Mutations in a minibinder against a Prevotella DNA polymerase subunit beta

The target was DNA polymerase subunit beta from an unclassified Prevotella, possibly a single domain of it: MLDRAQTIEKLKSTREYLSEHYGVSSMLLFGSVARNEQKEDSDVDVCVEMKPNLFKQAGVKCYLQELLGCSVDVVRMRESMNQLFKQQILKYGVRVY

The starting design was a 63-residue minibinder: MSKEDREELYRRAREVLAEAPGVRKVDGEGGEDYLSNLEVDDPNAEKRVVRAFAEIALEIANR

Co-folded model of the target and the binder:
């Protein structure tokens, strides 16, 4: 799997496409890749700002999985989010855009 | 997407949501399907629902 720096570089390249096709306005990388603790079978975890739409969110997942060549999980940033989970993303996550 | 494909997508999506905890309706963009204006409270359940939706959409698209 890609290392942390390679993952961030590829994710940065998605800004225009994801904004145009899925309404994504920001992205944070979090989880094991952001902490540089990934294993070969680790997921890439991203947290995005977008309007609520589970189908579009699944579309983002599919796009990123093809781009990165590994499993990607996509969560949506929102005020209703578990506050401890949100704090960990904001504290340990990497702003991609 | 054909009408039949859309109906199958919604049917399978409802099955996924019926098993997911903490699903609630939220205000989204106007004109979107009611299943698309839902959120799942727990992020781990959210990931599982999004994975399931992605798999269903890919299966339908590939036939």
């Amino acid at each position: 799997m890609l290392d942390r720096a390679q993952t961030i570089e590829k994710l940065k390249s998605t800004r225009e496409y994801l904004s145009e096709h899925y309404g994504v306005s920001s992205m944070l990388l979090f989880g094991s890749v952001a902490r540089n603790e990934q294993k070969e079978d680790s997921d890439v975890d991203v947290c995005v700002e977008m309007k609520p739409n589970l189908f579009k969110q699944a579309g983002v997942k599919c796009y990123l999985q093809e781009l990165l060549g590994c499993s990607v999980d996509v969560v949506r940033m929102r005020e209703s989010m578990n506050q401890l989970f949100k704090q960990q993303i904001l504290k340990y996550g990497v702003r991609v855009y | 997407m054909s009408k039949e494909d859309r109906e199958e997508l919604y049917r399978r999506a409802r099955e996924v949501l019926a098993e997911a905890p903490g699903v609630r309706k939220v205000d989204g963009e106007g004109g979107e399907d009611y299943l698309s204006n839902l959120e799942v409270d727990d992020p781990n359940a959210e990931k599982r629902v999004v994975r399931a939706f992605a798999e269903i959409a890919l299966e339908i698209a590939n036939r």

The site centred on a target helix bearing the hydrophobic L54 and F55. Beside it lay the acidic D45 and D73 and a stretch running from V75 through R76 and R78 to F85. The binder met F55 with its first helix, laid its second helix across the site, and added contacts from its strands and loops. All structures and outcomes here were computed, and none was measured. Each variant was made from the baseline, meaning the best design up to that point, and compared with it.

K47H, in the binder's second helix, was predicted to be severely damaging. The lysine had formed a salt bridge with target D45 and rested against target D73 and V75, whereas histidine kept only the D73 contact. Shorter and mostly uncharged, it was probably a poor partner for this acidic patch.

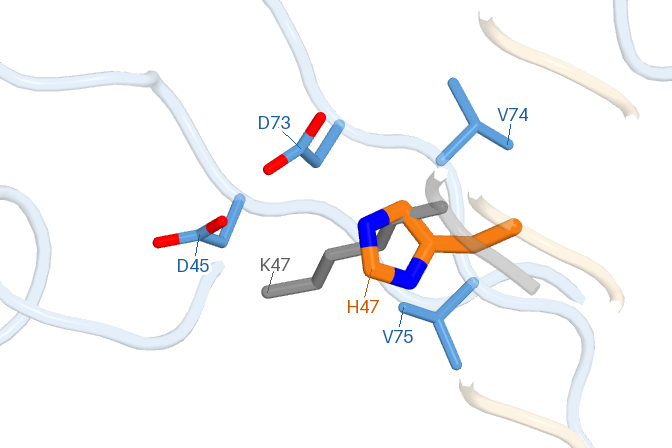
K47H beside target D45, D73 and V75, with the old side chain gray, the new one orange and target residues blue. Only one of the repeated predictions is pictured each time, with dashes for its possible hydrogen bonds; the text counts only contacts that most of the models share.

The loop mutation A20V was predicted to be advantageous and entered the baseline. Neither side chain touched the target steadily, so direct contact did not explain the gain. Elsewhere, binder L35 met target F55 and binder P43 met target M81, although a backbone hydrogen bond and a salt bridge were lost.

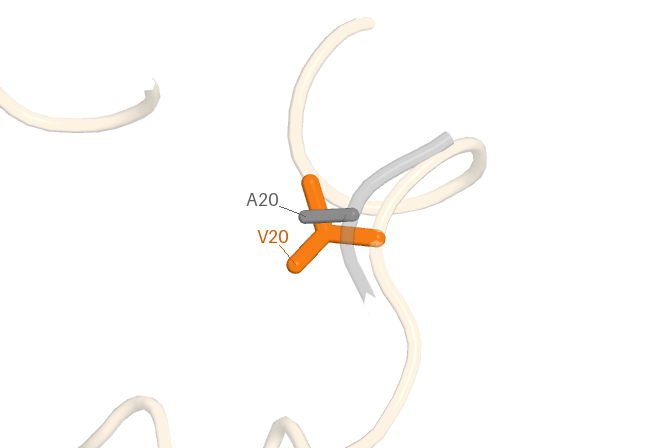
A20V, with no target residue near enough to draw.

E39K, in the second strand, came out as strongly damaging in the prediction. Glutamate had made a salt bridge with target R76 and a hydrogen bond to target S80. Lysine made neither and lay against target P52, plausibly because its positive charge was unwelcome near the target's arginines.

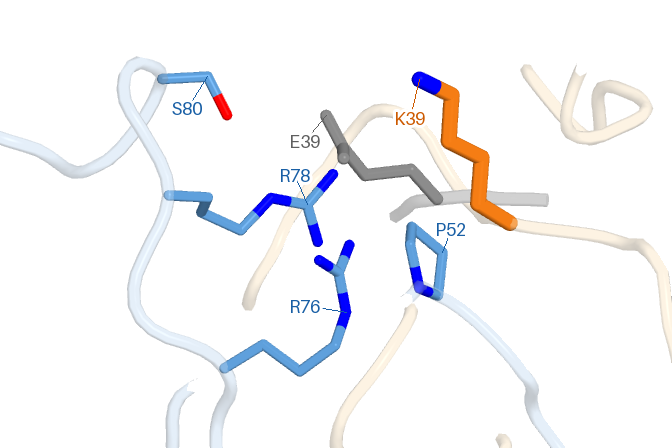
E39K with target P52, R76, R78 and S80.

N44D, in the second helix, was predicted to be tolerated, with no real change, and was not kept. Asparagine had only grazed target F85 and aspartate had no steady contact, so there was apparently little to lose.

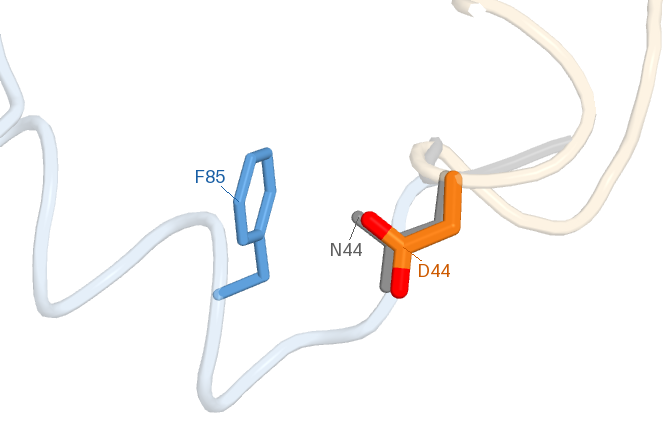
N44D next to target F85.

Together, S36A, P43V and A57M were predicted to be advantageous, and all three were carried forward. In the second helix, valine kept the proline's contacts with target M81 and F85 and added target V75, while methionine reached target A58 from a position that had lacked a steady partner. In the loop, alanine gave up the serine's packing against target N53 and only skimmed that region. Extra hydrophobic packing may explain the gain, but this variant alone could not divide the credit.

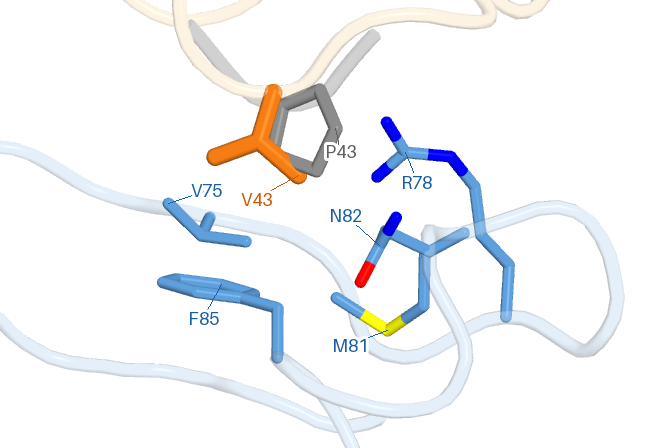
P43V among target V75, R78, M81 and F85.

The prediction for E46V, in the second helix, was severely damaging. The glutamate had hydrogen bonded to target Q57 and the backbone of target R76, formed a salt bridge with target R78 and leaned on target V75. With valine, the binder could not be placed reliably on the target. Loss of that polar network was the likely cause, since a valine side chain can make none of those bonds.

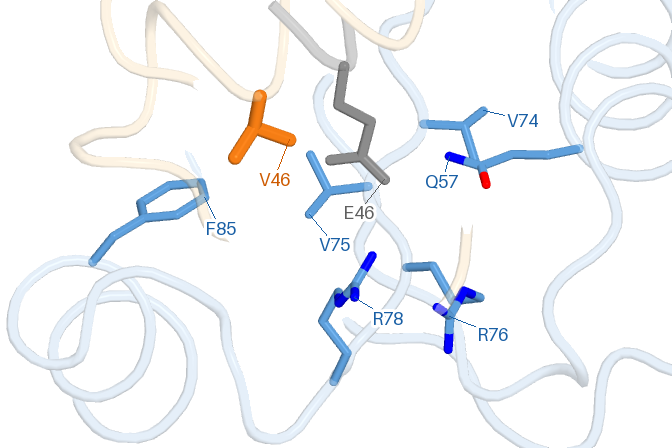
E46V with target Q57, V75, R76 and R78.

L58V, further along the same helix, was predicted to be tolerated but brought no gain, so leucine stayed. The shorter side chain reduced packing against target C62 to a light touch, suggesting that this contact contributed little.

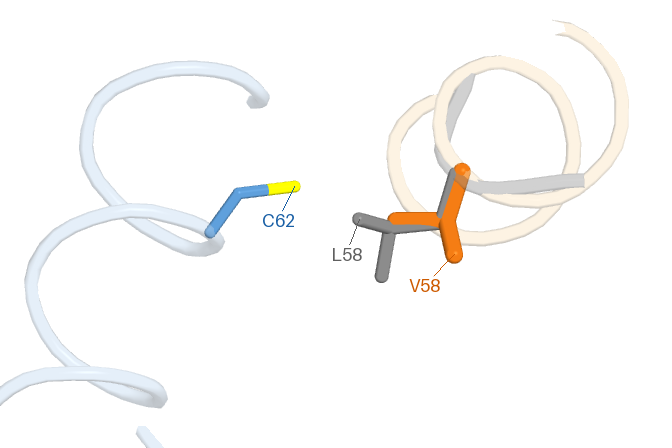
L58V beside target C62.

Restoring serine with A36S was predicted to be neutral, and the baseline kept alanine. Both residues merely brushed target P52, N53 and L54. The earlier triple mutation therefore probably owed its benefit to P43V, A57M or both.

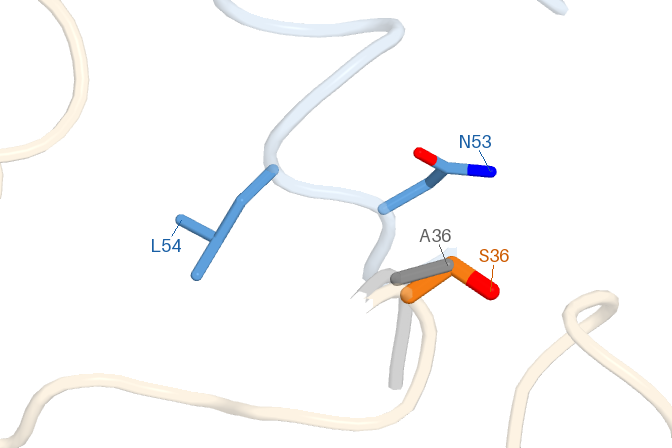
A36S near target N53 and L54.

M57E was predicted to be damaging. Methionine had sat against target A58, while glutamate lay against target F55 instead. Both partners are nonpolar, so the likely cost was a carboxylate placed where nothing could offset its charge.

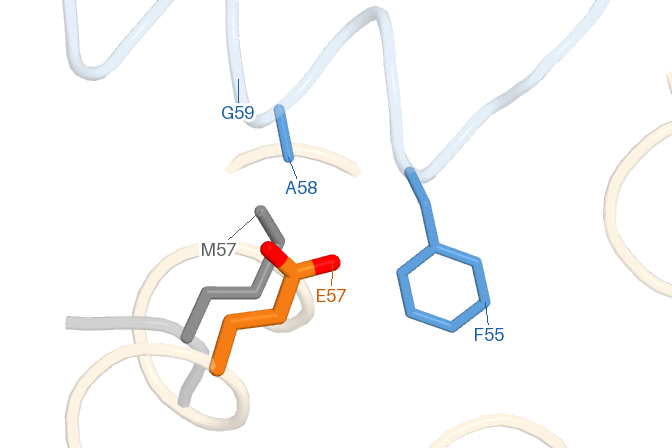
M57E with target F55, A58 and G59.

The loop mutation L35F was advantageous by prediction and joined the baseline. Both side chains contacted target F55, but phenylalanine offers a broader, aromatic face that may suit that ring better. The surrounding loop also engaged more closely: binder D33 and N37 gained hydrogen bonds to target N53, and binder A36 settled against target F55. Contacts from binder D41 to target R78 and binder V49 to target L54 were lost.

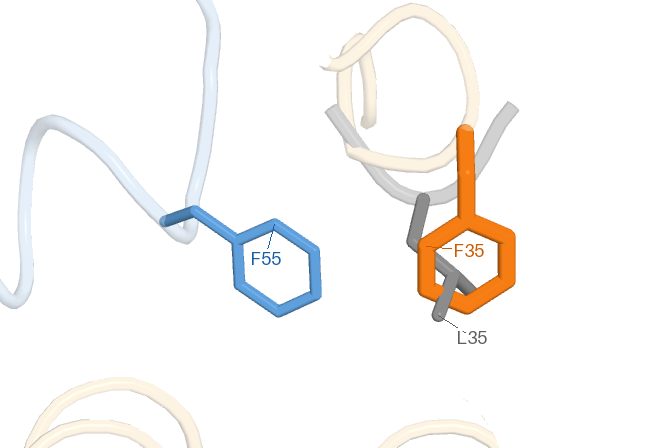
L35F against target F55.

For N44E, the predicted effect was damaging. Neither residue held a steady target contact, though binder A36 lost its backbone hydrogen bond with target L54 and its packing against target F55. Aspartate had been tolerated here in an earlier baseline, so charge alone was an unlikely explanation, and the cause remained unclear.

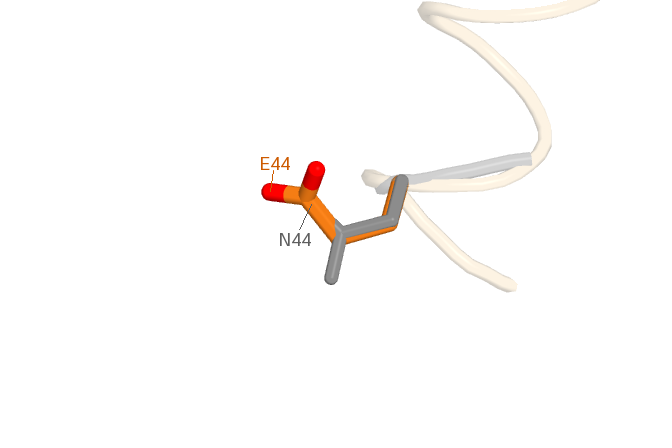
N44E, with no target residue within drawing range.

G31T, in a loop, was also predicted to be damaging. Position 31 had no steady partner before or after, but nearby contacts rearranged, and binder E29 lost its packing against target K51 while binder A36 lost its backbone bond with target L54. Glycine may have allowed a loop shape that the branched threonine resisted.

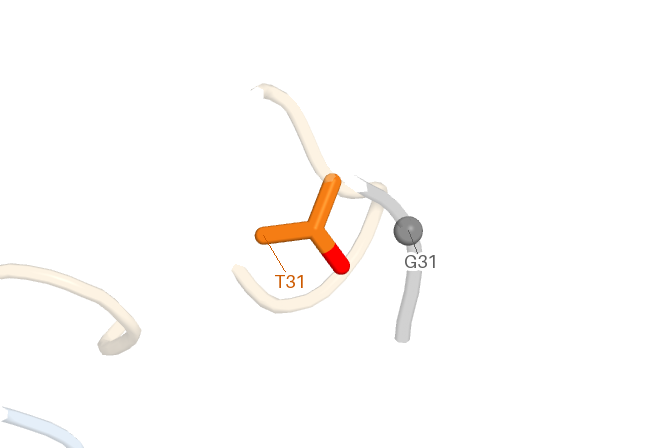
G31T, which has no target residue close enough to show.

E46A was predicted to be highly damaging. Alanine kept the contact with target V75 but none of the bonds to target Q57, R76 and R78. The binder shifted on the site, and its Y10 and A13 came away from target F55. Taken with E46V, this suggested that the carboxylate helped hold the whole binder in position.

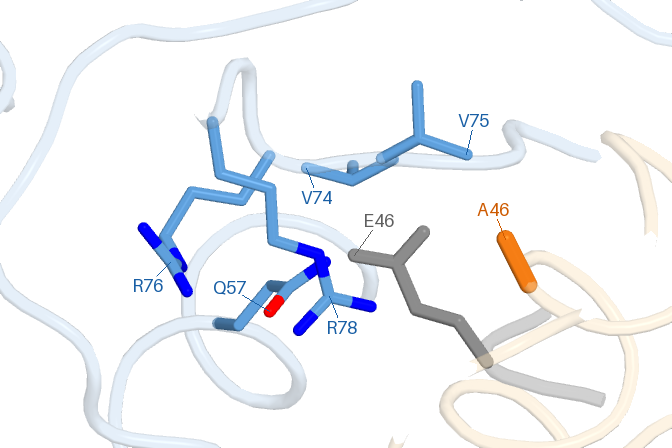
E46A amid target Q57, V75, R76 and R78.

Combining Y10W, A36R and L38K gave a variant predicted to be severely damaging. Tryptophan in the first helix scarcely reached target F55, which tyrosine had packed against. Arginine lost the alanine's backbone bond with target L54 and its contact with target F55, and lysine only grazed target L54 where leucine had rested on it. Two long, charged side chains probably suited this hydrophobic patch poorly, though no single mutation could be blamed.

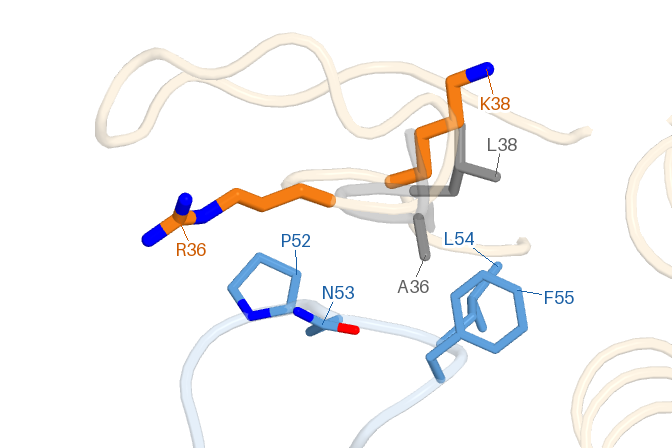
A36R and L38K with target P52, N53, L54 and F55.

L9M, A13M and E59D were predicted to be tolerated as a set, with no net benefit, and were not adopted. Both methionines in the first helix contacted target F55, as their predecessors had, and binder position 59 had no steady contact in either form. This side of the ring seemed able to accept nonpolar side chains of different sizes.

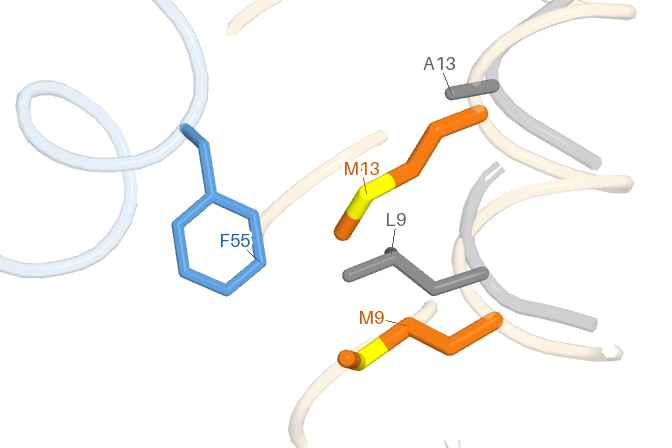
L9M and A13M around target F55.

L58V, now made in the baseline containing F35, was again predicted to be neutral and was set aside. As before, valine hardly reached target C62, where leucine had packed.

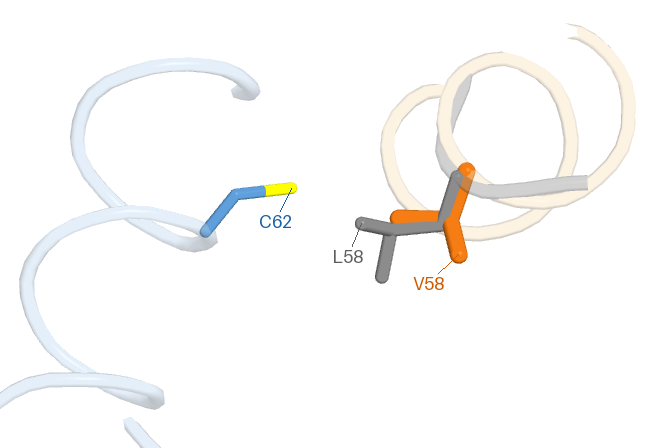
L58V and target C62.

The combination of E29Y, F35L and E39K was strongly damaging in the prediction. Tyrosine stayed against target K51 but could not keep the salt bridge. Leucine still met target F55, although the loop's hydrogen bonds to target N53 disappeared. Lysine traded the salt bridge with target R76 for a close approach of like charges. E39K had been very harmful alone and F35L undid an earlier gain, so both probably contributed, while the effect of E29Y could not be separated.

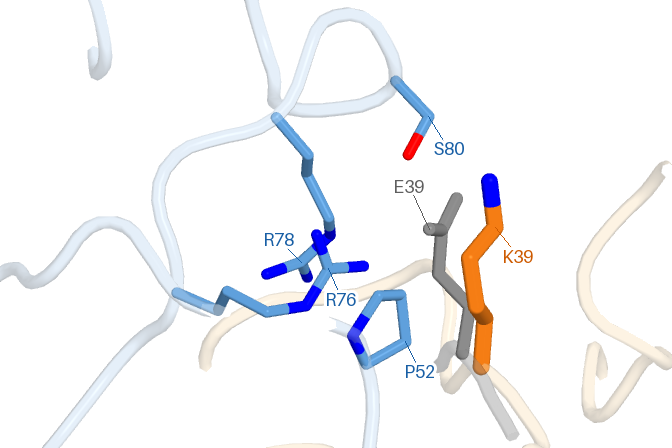
E39K near target P52, R76, R78 and S80.

V26K, F35H and A36G, all in loops, were jointly predicted to be damaging. Lysine preserved the contact with target P52, and glycine made backbone hydrogen bonds with target N53 and L54. However, histidine only brushed target F55, and glycine lost the alanine's packing there. Poorer coverage of that ring was a plausible cause, though the mutations were not tested separately.

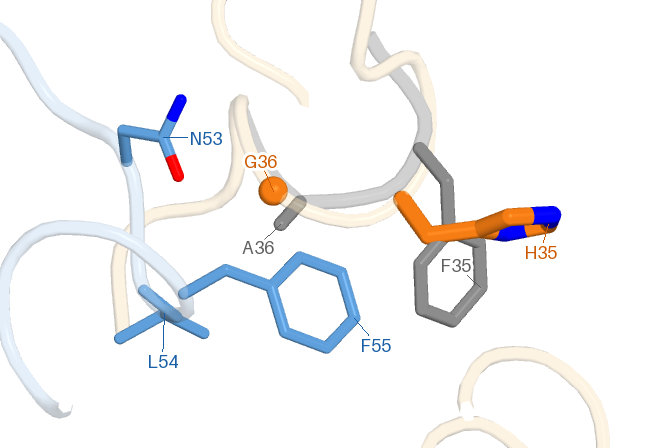
A36G and F35H with target N53, L54 and F55.

Returning to proline with V43P was predicted to be damaging. Valine had touched target V75, M81 and F85, whereas proline reached only F85, and the hydrogen bonds from binder D33 and N37 to target N53 also vanished. This single reversal supported a real contribution from valine, probably through fuller hydrophobic packing.

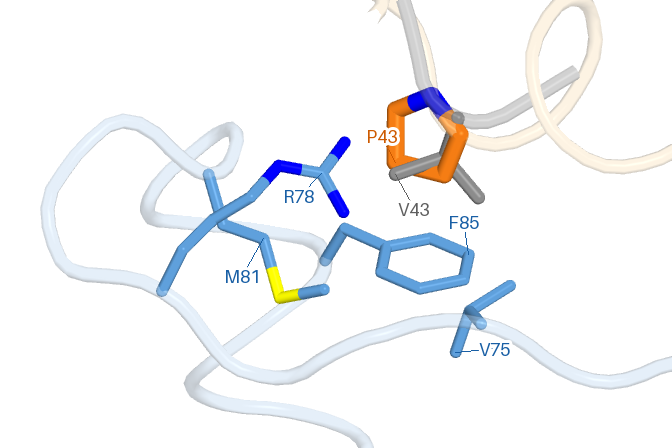
V43P among target V75, R78, M81 and F85.

The best design overall carried A20V, L35F, S36A, P43V and A57M: MSKEDREELYRRAREVLAEVPGVRKVDGEGGEDYFANLEVDDVNAEKRVVRAFAEIMLEIANR

It was predicted to be a large improvement on the starting design, and its interface was modelled with confidence.

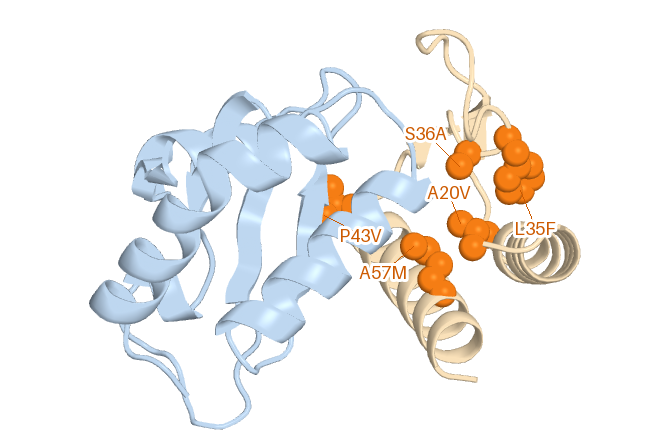
The whole final complex, with the target pale blue, the binder pale orange and side chains that differ from the start as orange spheres.

The predictions favored a binder that matched the target's charges at three positions. These were glutamate at 46 for target Q57, R76 and R78, glutamate at 39 for target R76 and S80, and lysine at 47 for the acidic patch at target D45 and D73. Every variant that replaced one of them was predicted to be severely damaging.

They also favored nonpolar cover for the target's hydrophobic surfaces: phenylalanine at binder position 35 against target F55, valine at 43 against target V75, M81 and F85, and methionine rather than glutamate at 57 beside target A58. Binder positions 9, 10, 13, 38 and 53 completed the packing around target L54 and F55. Away from direct contact, valine at 20 and glycine at 31 were preferred for less certain reasons. There was room for methionine at 9 and 13, alanine or serine at 36, and leucine or valine at 58.

The predictions argued against removing the carboxylate at binder position 46, reversing the charge at 39, weakening it at 47, or placing proline at 43 or glutamate at 44. Less directly, the combined mutations warned against uncovering target F55 or putting long, charged side chains beside target L54.